A lysine flanked by threonines and small hydrophobic side chains stands out on the helical face of this target, a spore coat protein from Bacillales. The binder is a nanobody, numbered sequentially along the chain shown. All structures and binding effects here are computed, and none is measured.

Target sequence: MKNNGLAMHETLDVHEMLTFKNVCCTKSATMQALVSDPDLQALLQQDVQVSKKHIQELQGLLSRANLQ

Starting nanobody: QVQLQESGGGLVQPGGSLRLSCAASGFTSDNYSLYWVRQAPGEGREWVSVIIVAIGDIYYADSVKGRFTIARDNVKNTLYLLMDSLKSDDTAVYYCAALVINYYTGELTWHWGQGTQVTVSS

Structure prediction before any mutation:
Amino acid sequence: MKNNGLAMHETLDVHEMLTFKNVCCTKSATMQALVSDPDLQALLQQDVQVSKKHIQELQGLLSRANLQ
Amino acid sequence: QVQLQESGGGLVQPGGSLRLSCAASGFTSDNYSLYWVRQAPGEGREWVSVIIVAIGDIYYADSVKGRFTIARDNVKNTLYLLMDSLKSDDTAVYYCAALVINYYTGELTWHWGQGTQVTVSS
Repeated sequence: MKNNGLAMHETLDVHEMLTFKNVCCTKSATMQALVSDPDLQALLQQDVQVSKKHIQELQGLLSRANLQ
Repeated sequence: QVQLQESGGGLVQPGGSLRLSCAASGFTSDNYSLYWVRQAPGEGREWVSVIIVAIGDIYYADSVKGRFTIARDNVKNTLYLLMDSLKSDDTAVYYCAALVINYYTGELTWHWGQGTQVTVSS
């Protein structure tokens, strides 16, 4: 039995979340270059940093679910 | 590897039109943005337009709105910049650029083409 593994539907849910996070992160990074308001620039930069962390954490769940 | 190659630059008179092409290849997903960026002599780089490929959102710099149009041929994976009503201050090297996210790490990387010269002069 796979210890700390994800159920099949949970694995699919994580992949869906990763796809969504990748798109959102790409948009925030793109918009950061386009906007001129410094407060909005800072919020977009924070969003990019948080999104990177979330992507790494979700990838970690997938790695834990995989067996050798 | 991501590769970008621009073409279509040239010499045009003020008020003229030009179409730039960017052949883009080597992407592993649609999670990237494609830019047109220009650099006039002695100046820094200025973004002109961008498409966010996965969602189709398009943005233009104020300096080119209403005169330039970005278009994409998904079959040929080619980005176009249609430039109308050209002015002398549009003279620049035009670059195609991509901002790409790594699916596994969340890291963002830029890829740049070599550029194509546009000269607007009578």

That lysine is target Lys27, which starts out paired with Asp57 in the binder's CDR2. Binder Ser33 hydrogen-bonds to target Thr30, binder Trp47, Val50 and Tyr59 gather around target Leu34, and CDR3 reaches across to target Lys52, Gln56 and Gln59. Each round changes the binder and is compared with the baseline, the best design so far.

Round 1. If Leu99Lys and Tyr104Lys are applied, predicted binding goes down sharply. Leu99 rests against target Ala29, while Tyr104 only grazes target Ile55 and Gln59. The variant cannot be placed reliably, so its contacts are unknown. Burying a charge beside an alanine is a plausible cost, although either lysine could be responsible.

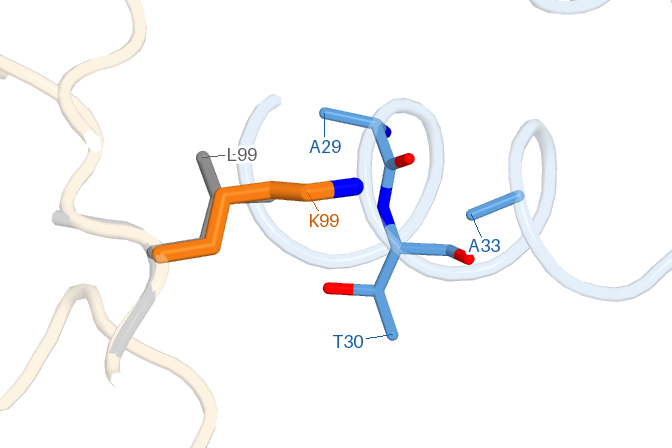
Leu99Lys laid onto the earlier pose near target Ala29, Thr30 and Ala33, with the old side chain gray, the new one orange and target residues blue. Each close-up shows one of several predicted models, with close polar atoms joined by dashes; the discussion ignores those that don't recur across predictions.

Round 2. The modelled effect of Asp57Ile and Leu99Trp is greatly reduced engagement. Again no dependable binding orientation emerges. Isoleucine cannot replace the salt bridge from Asp57 to target Lys27, and tryptophan may be too large for leucine's place beside target Ala29.

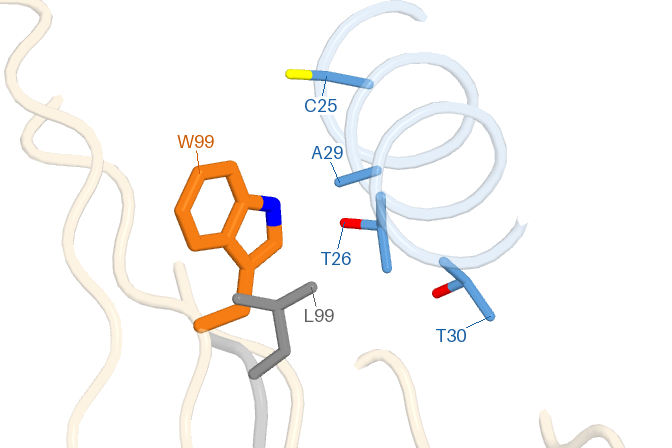
Leu99Trp beside target Cys25, Thr26, Ala29 and Thr30.

Round 3. When Ile55Asp and Ile101Val are introduced, predicted binding improves. In CDR2, a nonpolar contact with target Lys27 becomes a salt bridge. In CDR3, the shorter valine keeps target Cys25 and touches target Thr26 instead of Asn22. Binder Asn31 also gains a hydrogen bond to target Asn22, though some packing is lost elsewhere. Charge pairing and a better fit could each contribute, and both changes carry forward.

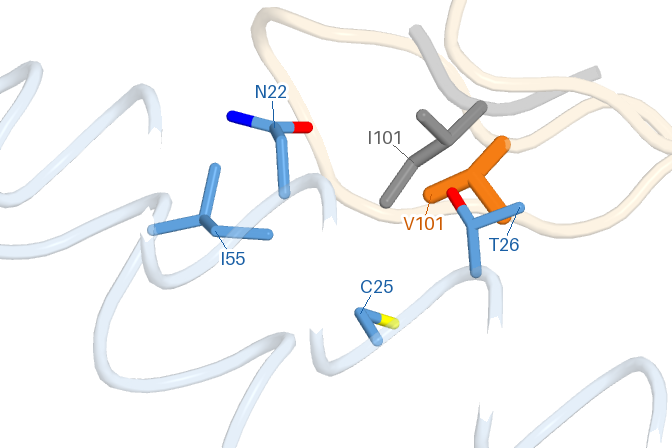
Ile101Val among target Asn22, Cys25, Thr26 and Ile55.

Round 4. On this prediction, Ala54Pro and Leu108Pro make binding stronger. Ala54 hardly reaches target Val23, whereas proline sits against both target Val23 and Thr26. Pro108 keeps leucine's contacts with target Ala29 and Val48. The prolines may also stiffen their loops, which could outweigh losses such as the hydrogen bond from binder Asn31. Both join the baseline.

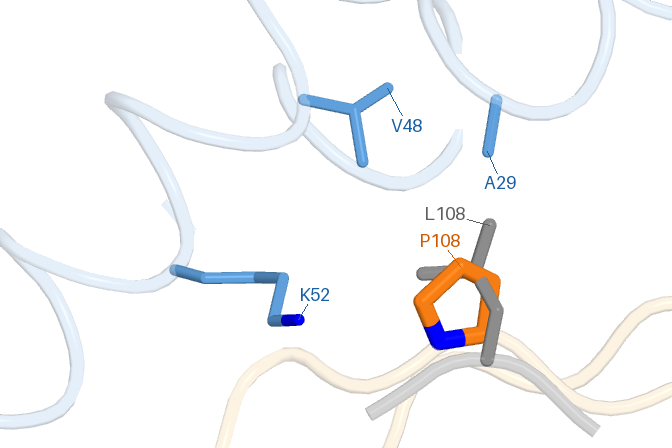
Leu108Pro next to target Ala29, Val48 and Lys52.

Round 5. With Pro54Leu and Trp110Asp applied, binding is expected to go down. Leucine still meets target Val23 but misses target Thr26. In CDR3, Trp110 covers target Ala33, and aspartate finds no lasting partner there. Binder Asn31 gains hydrogen bonds while others disappear, so the loss of nonpolar cover is a reasonable explanation.

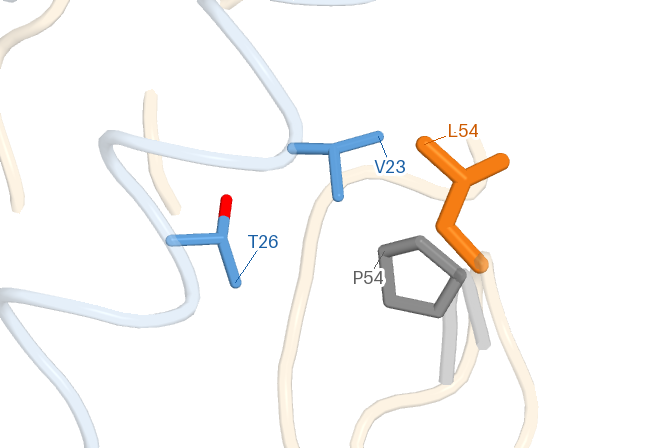
Pro54Leu with target Val23 and Thr26.

Round 6. The computed effect of Tyr59Trp and Gly106Tyr is a steep fall in engagement. Tyr59 lies against target Met31 and Leu34, and Gly106 skims target Cys25, Lys52 and Ile55. There is no trustworthy model of the new complex. A ring in place of glycine could crowd the target or distort CDR3, but this round cannot separate the changes.

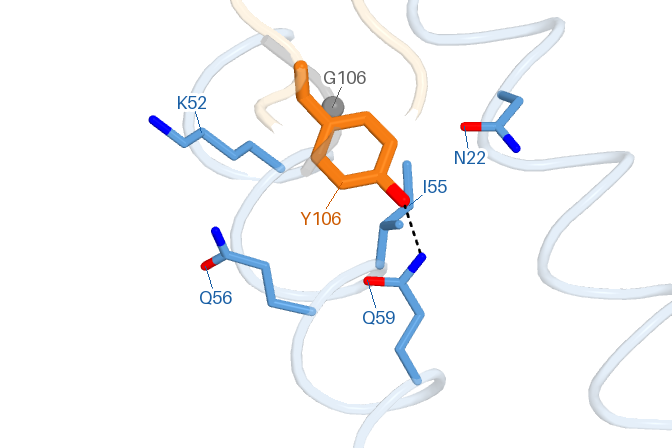
Gly106Tyr near target Asn22, Lys52, Ile55, Gln56 and Gln59.

Round 7. When Asp57Glu and Val101Thr enter the baseline, predicted binding is essentially unchanged. Glutamate preserves the salt bridge to target Lys27. Threonine, close to valine in shape, stays against target Cys25 and Thr26 and adds a hydrogen bond to the latter. That bond may only repay the cost of stripping water from the hydroxyl. Neither change is kept.

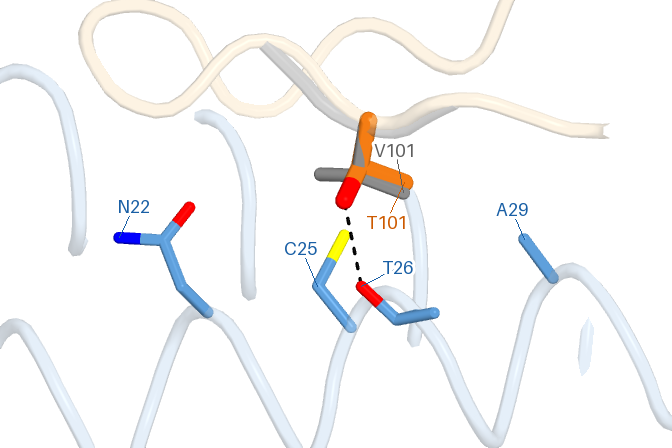
Val101Thr beside target Asn22, Cys25, Thr26 and Ala29.

Round 8. By this prediction, Tyr35Phe and Ile52Tyr strengthen binding. In CDR1, Phe35 gives up a hydrogen bond to the backbone of target Thr30 and contact with target Leu34, but its ring stays on target Thr30 and Ala33. In CDR2, Ile52 touches target Lys27 and Thr30, while tyrosine lies along target Thr26 and Lys27 and bonds to the backbone of target Val23. Binder Asn31 also picks up hydrogen bonds to target Asn22 and Thr26. Both changes are kept, with the credit unresolved.

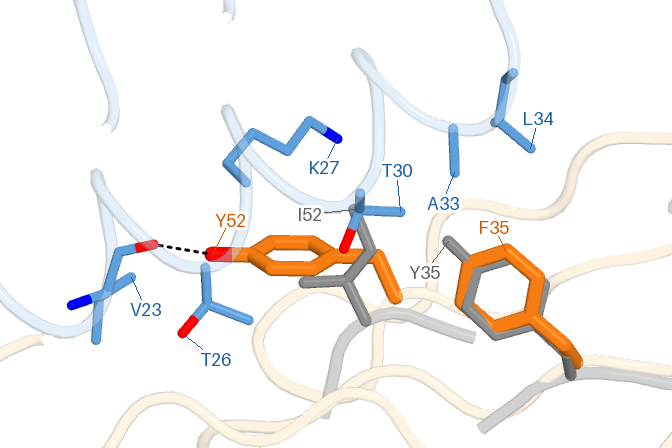
Ile52Tyr and Tyr35Phe with target Val23, Thr26, Lys27, Thr30, Ala33 and Leu34.

Round 9. If Ser33Tyr and Glu107Asp are applied, modelled binding drops a long way. Asp107 retains the salt bridge to target Lys52. Tyr33 trades serine's hydrogen bond to target Thr30 for broader contact and a bond to the backbone of target Lys27. Meanwhile binder Phe35, Tyr52 and Tyr59 all lose interactions, which suggests that the big ring displaces its neighbours.

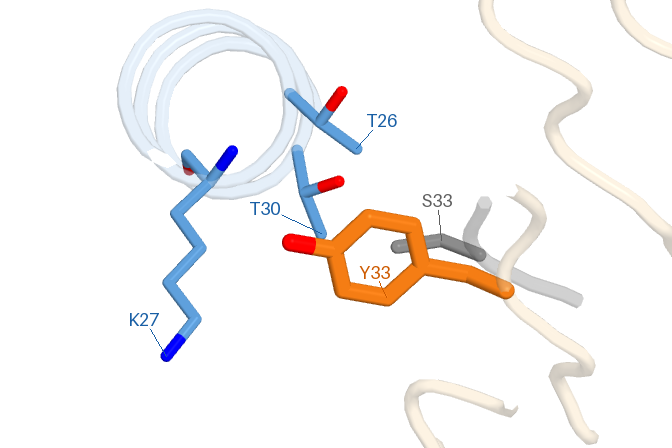
Ser33Tyr against target Thr26, Lys27 and Thr30.

Round 10. Pro54Gly and Asp55Gly give predicted engagement comparable to the baseline. By now Pro54 only brushes target Val23, but Asp55 has a salt bridge to target Lys27, and neither glycine holds any contact. The bridge therefore looks dispensable in this setting, perhaps because binder Asp57 still pairs with the lysine. The baseline stands.

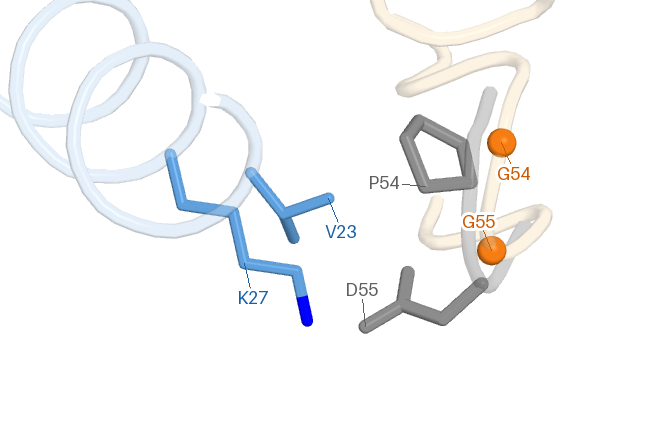
Asp55Gly and Pro54Gly near target Val23 and Lys27.

Round 11. When Tyr103Gln and Glu107Tyr are introduced, computed binding weakens. Gln103 keeps the backbone hydrogen bond to target Gln59 but loses the ring's contact with target Leu18 and Asn22. Tyr107 leans on target Lys52 without offering it a negative charge. Either loss in CDR3 could explain the result.

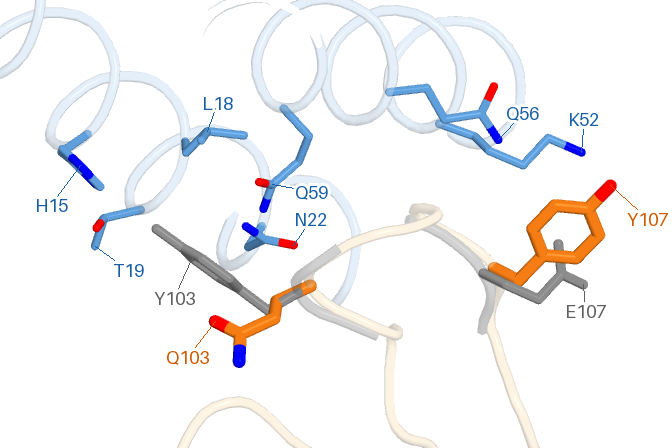
Tyr103Gln and Glu107Tyr with target residues including Leu18, Asn22, Lys52 and Gln59.

Round 12. On this prediction, Asn31Tyr and Tyr59Trp make binding no different. Tyr31 lies against target Asn22 and Val23 without asparagine's hydrogen bonds. Trp59 keeps target Leu34 but lets go of target Met31 and Lys27. The contacts do not explain why this costs so little, and neither change is adopted. Since Trp59 is tolerated here, Gly106Tyr becomes the likelier cause in round 6.

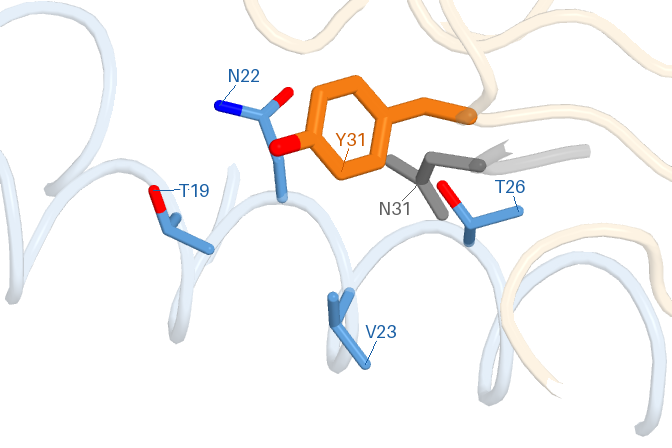
Asn31Tyr beside target Thr19, Asn22, Val23 and Thr26.

Round 13. Apply Thr105Tyr and Gly106Tyr, and predicted binding falls heavily. Position 105 loses its backbone hydrogen bond to target Gln56 and makes no stable contact. Tyr106 touches target Lys52, Gln56 and Gln59, much more than glycine does. Those contacts may come at the expense of the loop's shape, since glycine allows backbone angles that other residues resist.

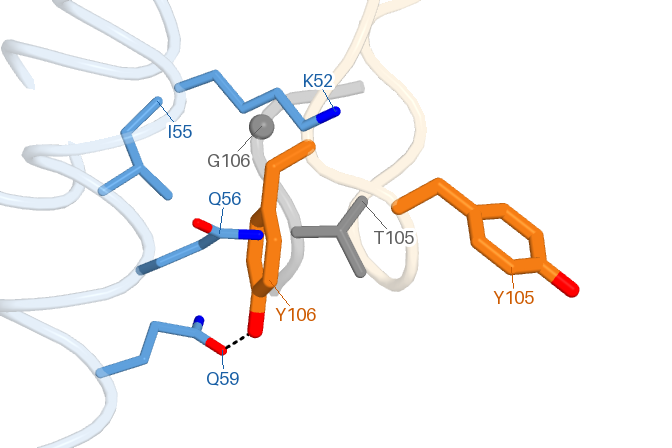
Gly106Tyr and Thr105Tyr near target Lys52, Ile55, Gln56 and Gln59.

Round 14. The expected effect of Leu99Gln and Tyr103Gln is reduced engagement. Gln99 still reaches target Ala29 but no longer target Thr30, and Gln103 again leaves target Leu18 and Asn22. Both changes replace hydrophobic surface with a polar amide. The penalty is milder than in the rounds with lysine or tryptophan at 99, possibly because glutamine is neutral and near leucine in size.

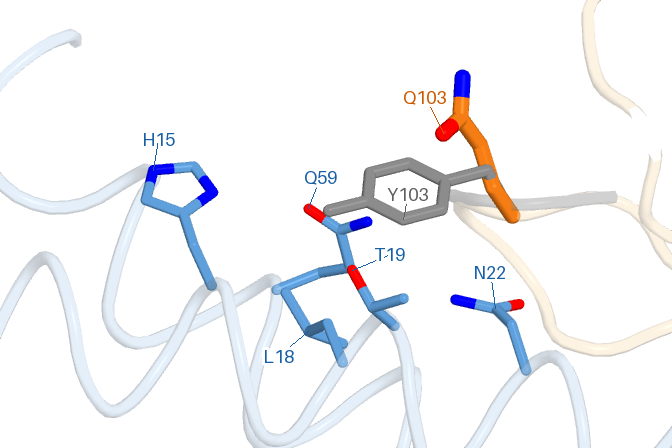
Tyr103Gln among target His15, Leu18, Thr19, Asn22 and Gln59.

Round 15. When Tyr52Ile and Thr105Asn are introduced, modelled binding stays about level. Ile52 returns to target Lys27 and Thr30, and Asn105 preserves the bond to target Gln56, as suits an interaction made through the backbone. This hints that Phe35 mattered in round 8, though Asn105 could be masking a loss. The baseline keeps Tyr52 and Thr105.

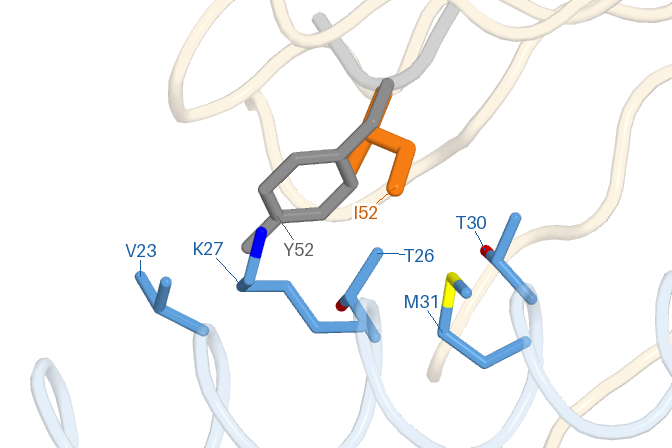
Tyr52Ile with target Val23, Thr26, Lys27, Thr30 and Met31.

Round 16. Val50Trp and Leu99Tyr are predicted to make binding much weaker. Val50 in CDR2 touches target Leu34, and Leu99 fits against target Ala29 and Thr30. With both enlarged, no convincing complex forms in the model. The likely reading is that there is too little room against the helix for one or both rings.

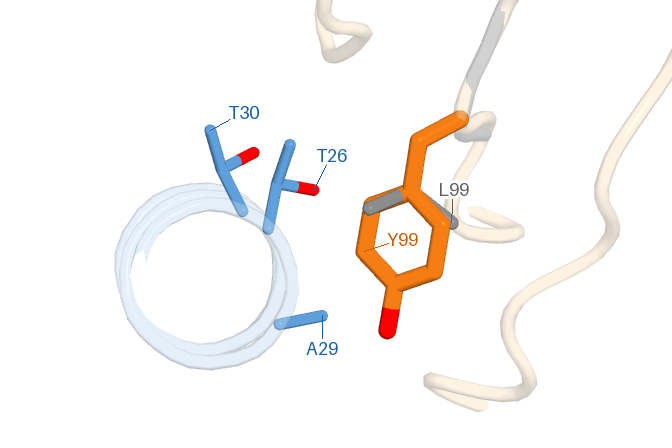
Leu99Tyr laid onto the earlier pose beside target Thr26, Ala29 and Thr30.

Round 17. If Asn31Gly and Phe35Arg are applied, computed binding goes far down. Gly31 makes a backbone hydrogen bond to target Thr26 but loses asparagine's hold on target Asn22 and Val23. Arg35 scarcely meets target Ala33 and Leu34, whereas phenylalanine covers target Thr30 and Ala33. A charge probably suits this largely nonpolar patch poorly.

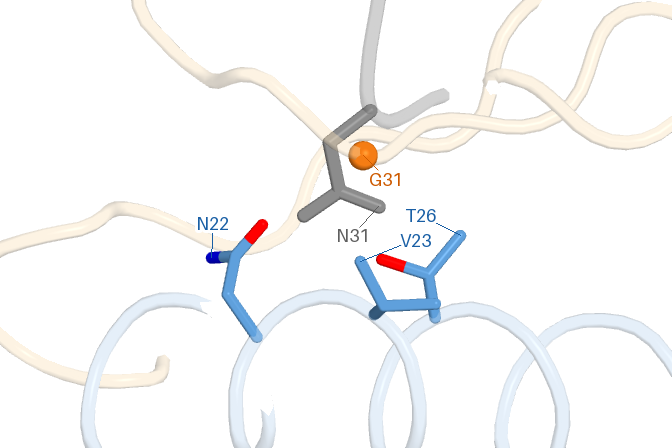
Asn31Gly next to target Asn22, Val23 and Thr26.

Round 18. The predicted effect of Asn31Asp and Ser33Asn is a large loss of engagement. Asp31 touches target Asn22 and Val23 but makes none of the former hydrogen bonds, consistent with losing the amide donor. Asn33 still bonds to target Thr30, yet binder Tyr52 and Tyr59 lose their hydrogen bonds, as in round 9. Extra bulk at 33 or an unpaired charge at 31 could be responsible.

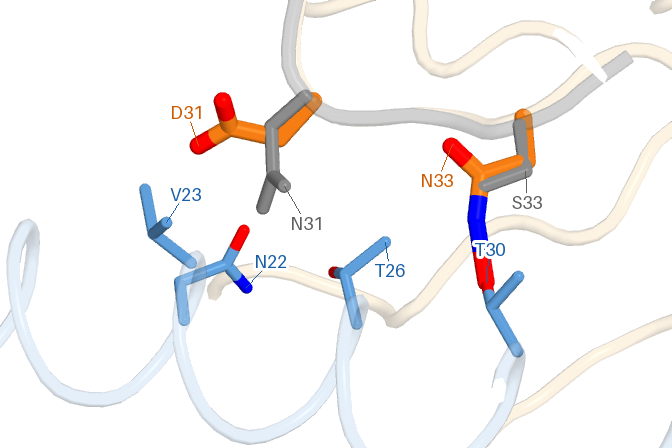
Asn31Asp and Ser33Asn with target Asn22, Val23, Thr26 and Thr30.

Round 19. When Asp55Leu and Gly106Phe are introduced, predicted binding is severely weakened. Leu55 loses the salt bridge to target Lys27. Phe106 presses against target Asn22, Lys52 and Ile55, while binder Thr105 and Pro108 release target Gln56 and Val48 respectively. Because removing Asp55 is tolerated in round 10, disturbance of CDR3 by the ring is the more probable cause.

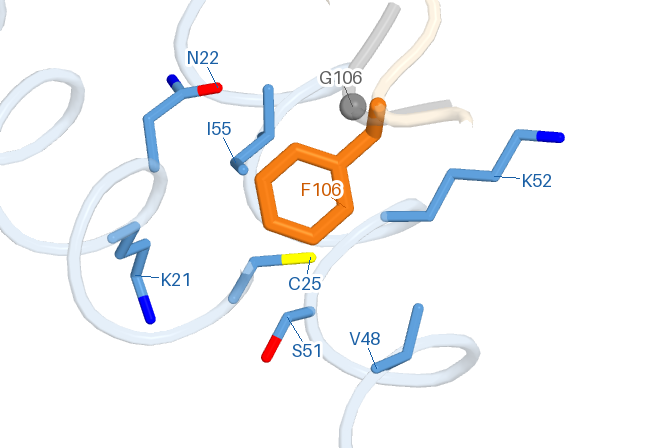
Gly106Phe among target Lys21, Asn22, Cys25, Val48, Ser51, Lys52 and Ile55.

The best design overall is the baseline from round 8, carrying Tyr35Phe, Ile52Tyr, Ala54Pro, Ile55Asp, Ile101Val and Leu108Pro. Its predicted binding is far better than that of the start, and its interface is modelled with confidence.

Final nanobody: QVQLQESGGGLVQPGGSLRLSCAASGFTSDNYSLFWVRQAPGEGREWVSVIYVPDGDIYYADSVKGRFTIARDNVKNTLYLLMDSLKSDDTAVYYCAALVVNYYTGEPTWHWGQGTQVTVSS

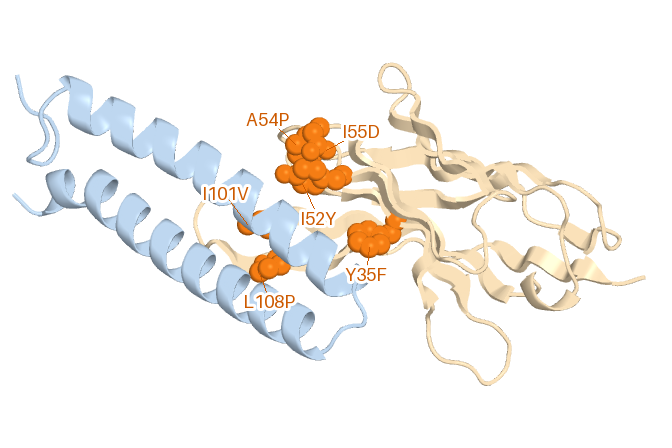
The whole final complex, with the target pale blue, the binder pale orange and side chains that differ from the start as orange spheres.

The predictions favor a binder that lays closely fitted nonpolar side chains over target Ala29, Thr30, Ala33 and Leu34. Here those are binder Phe35, Trp47, Val50, Leu99, Pro108 and Trp110, with an aromatic at 59. Around them, the preferred binder has a small serine at 33, valine or threonine at 101, tyrosine at 103 against target Leu18, and glycine at 106. Acidic side chains at binder 57 and 107 meet target Lys27 and Lys52. Binder positions 31, 52, 54, 55 and 105 each accept at least one alternative with little predicted effect.

The predictions disfavor aromatics at binder 106, enlargement at 33, charge or bulk at 99, and charged replacements for the rings at 35 and 110. Every change is tested with a partner, so the recurring patterns at 99 and 106 deserve the most weight. On this helical face, a larger side chain that adds contacts of its own often comes with losses among its neighbours and weaker predicted binding.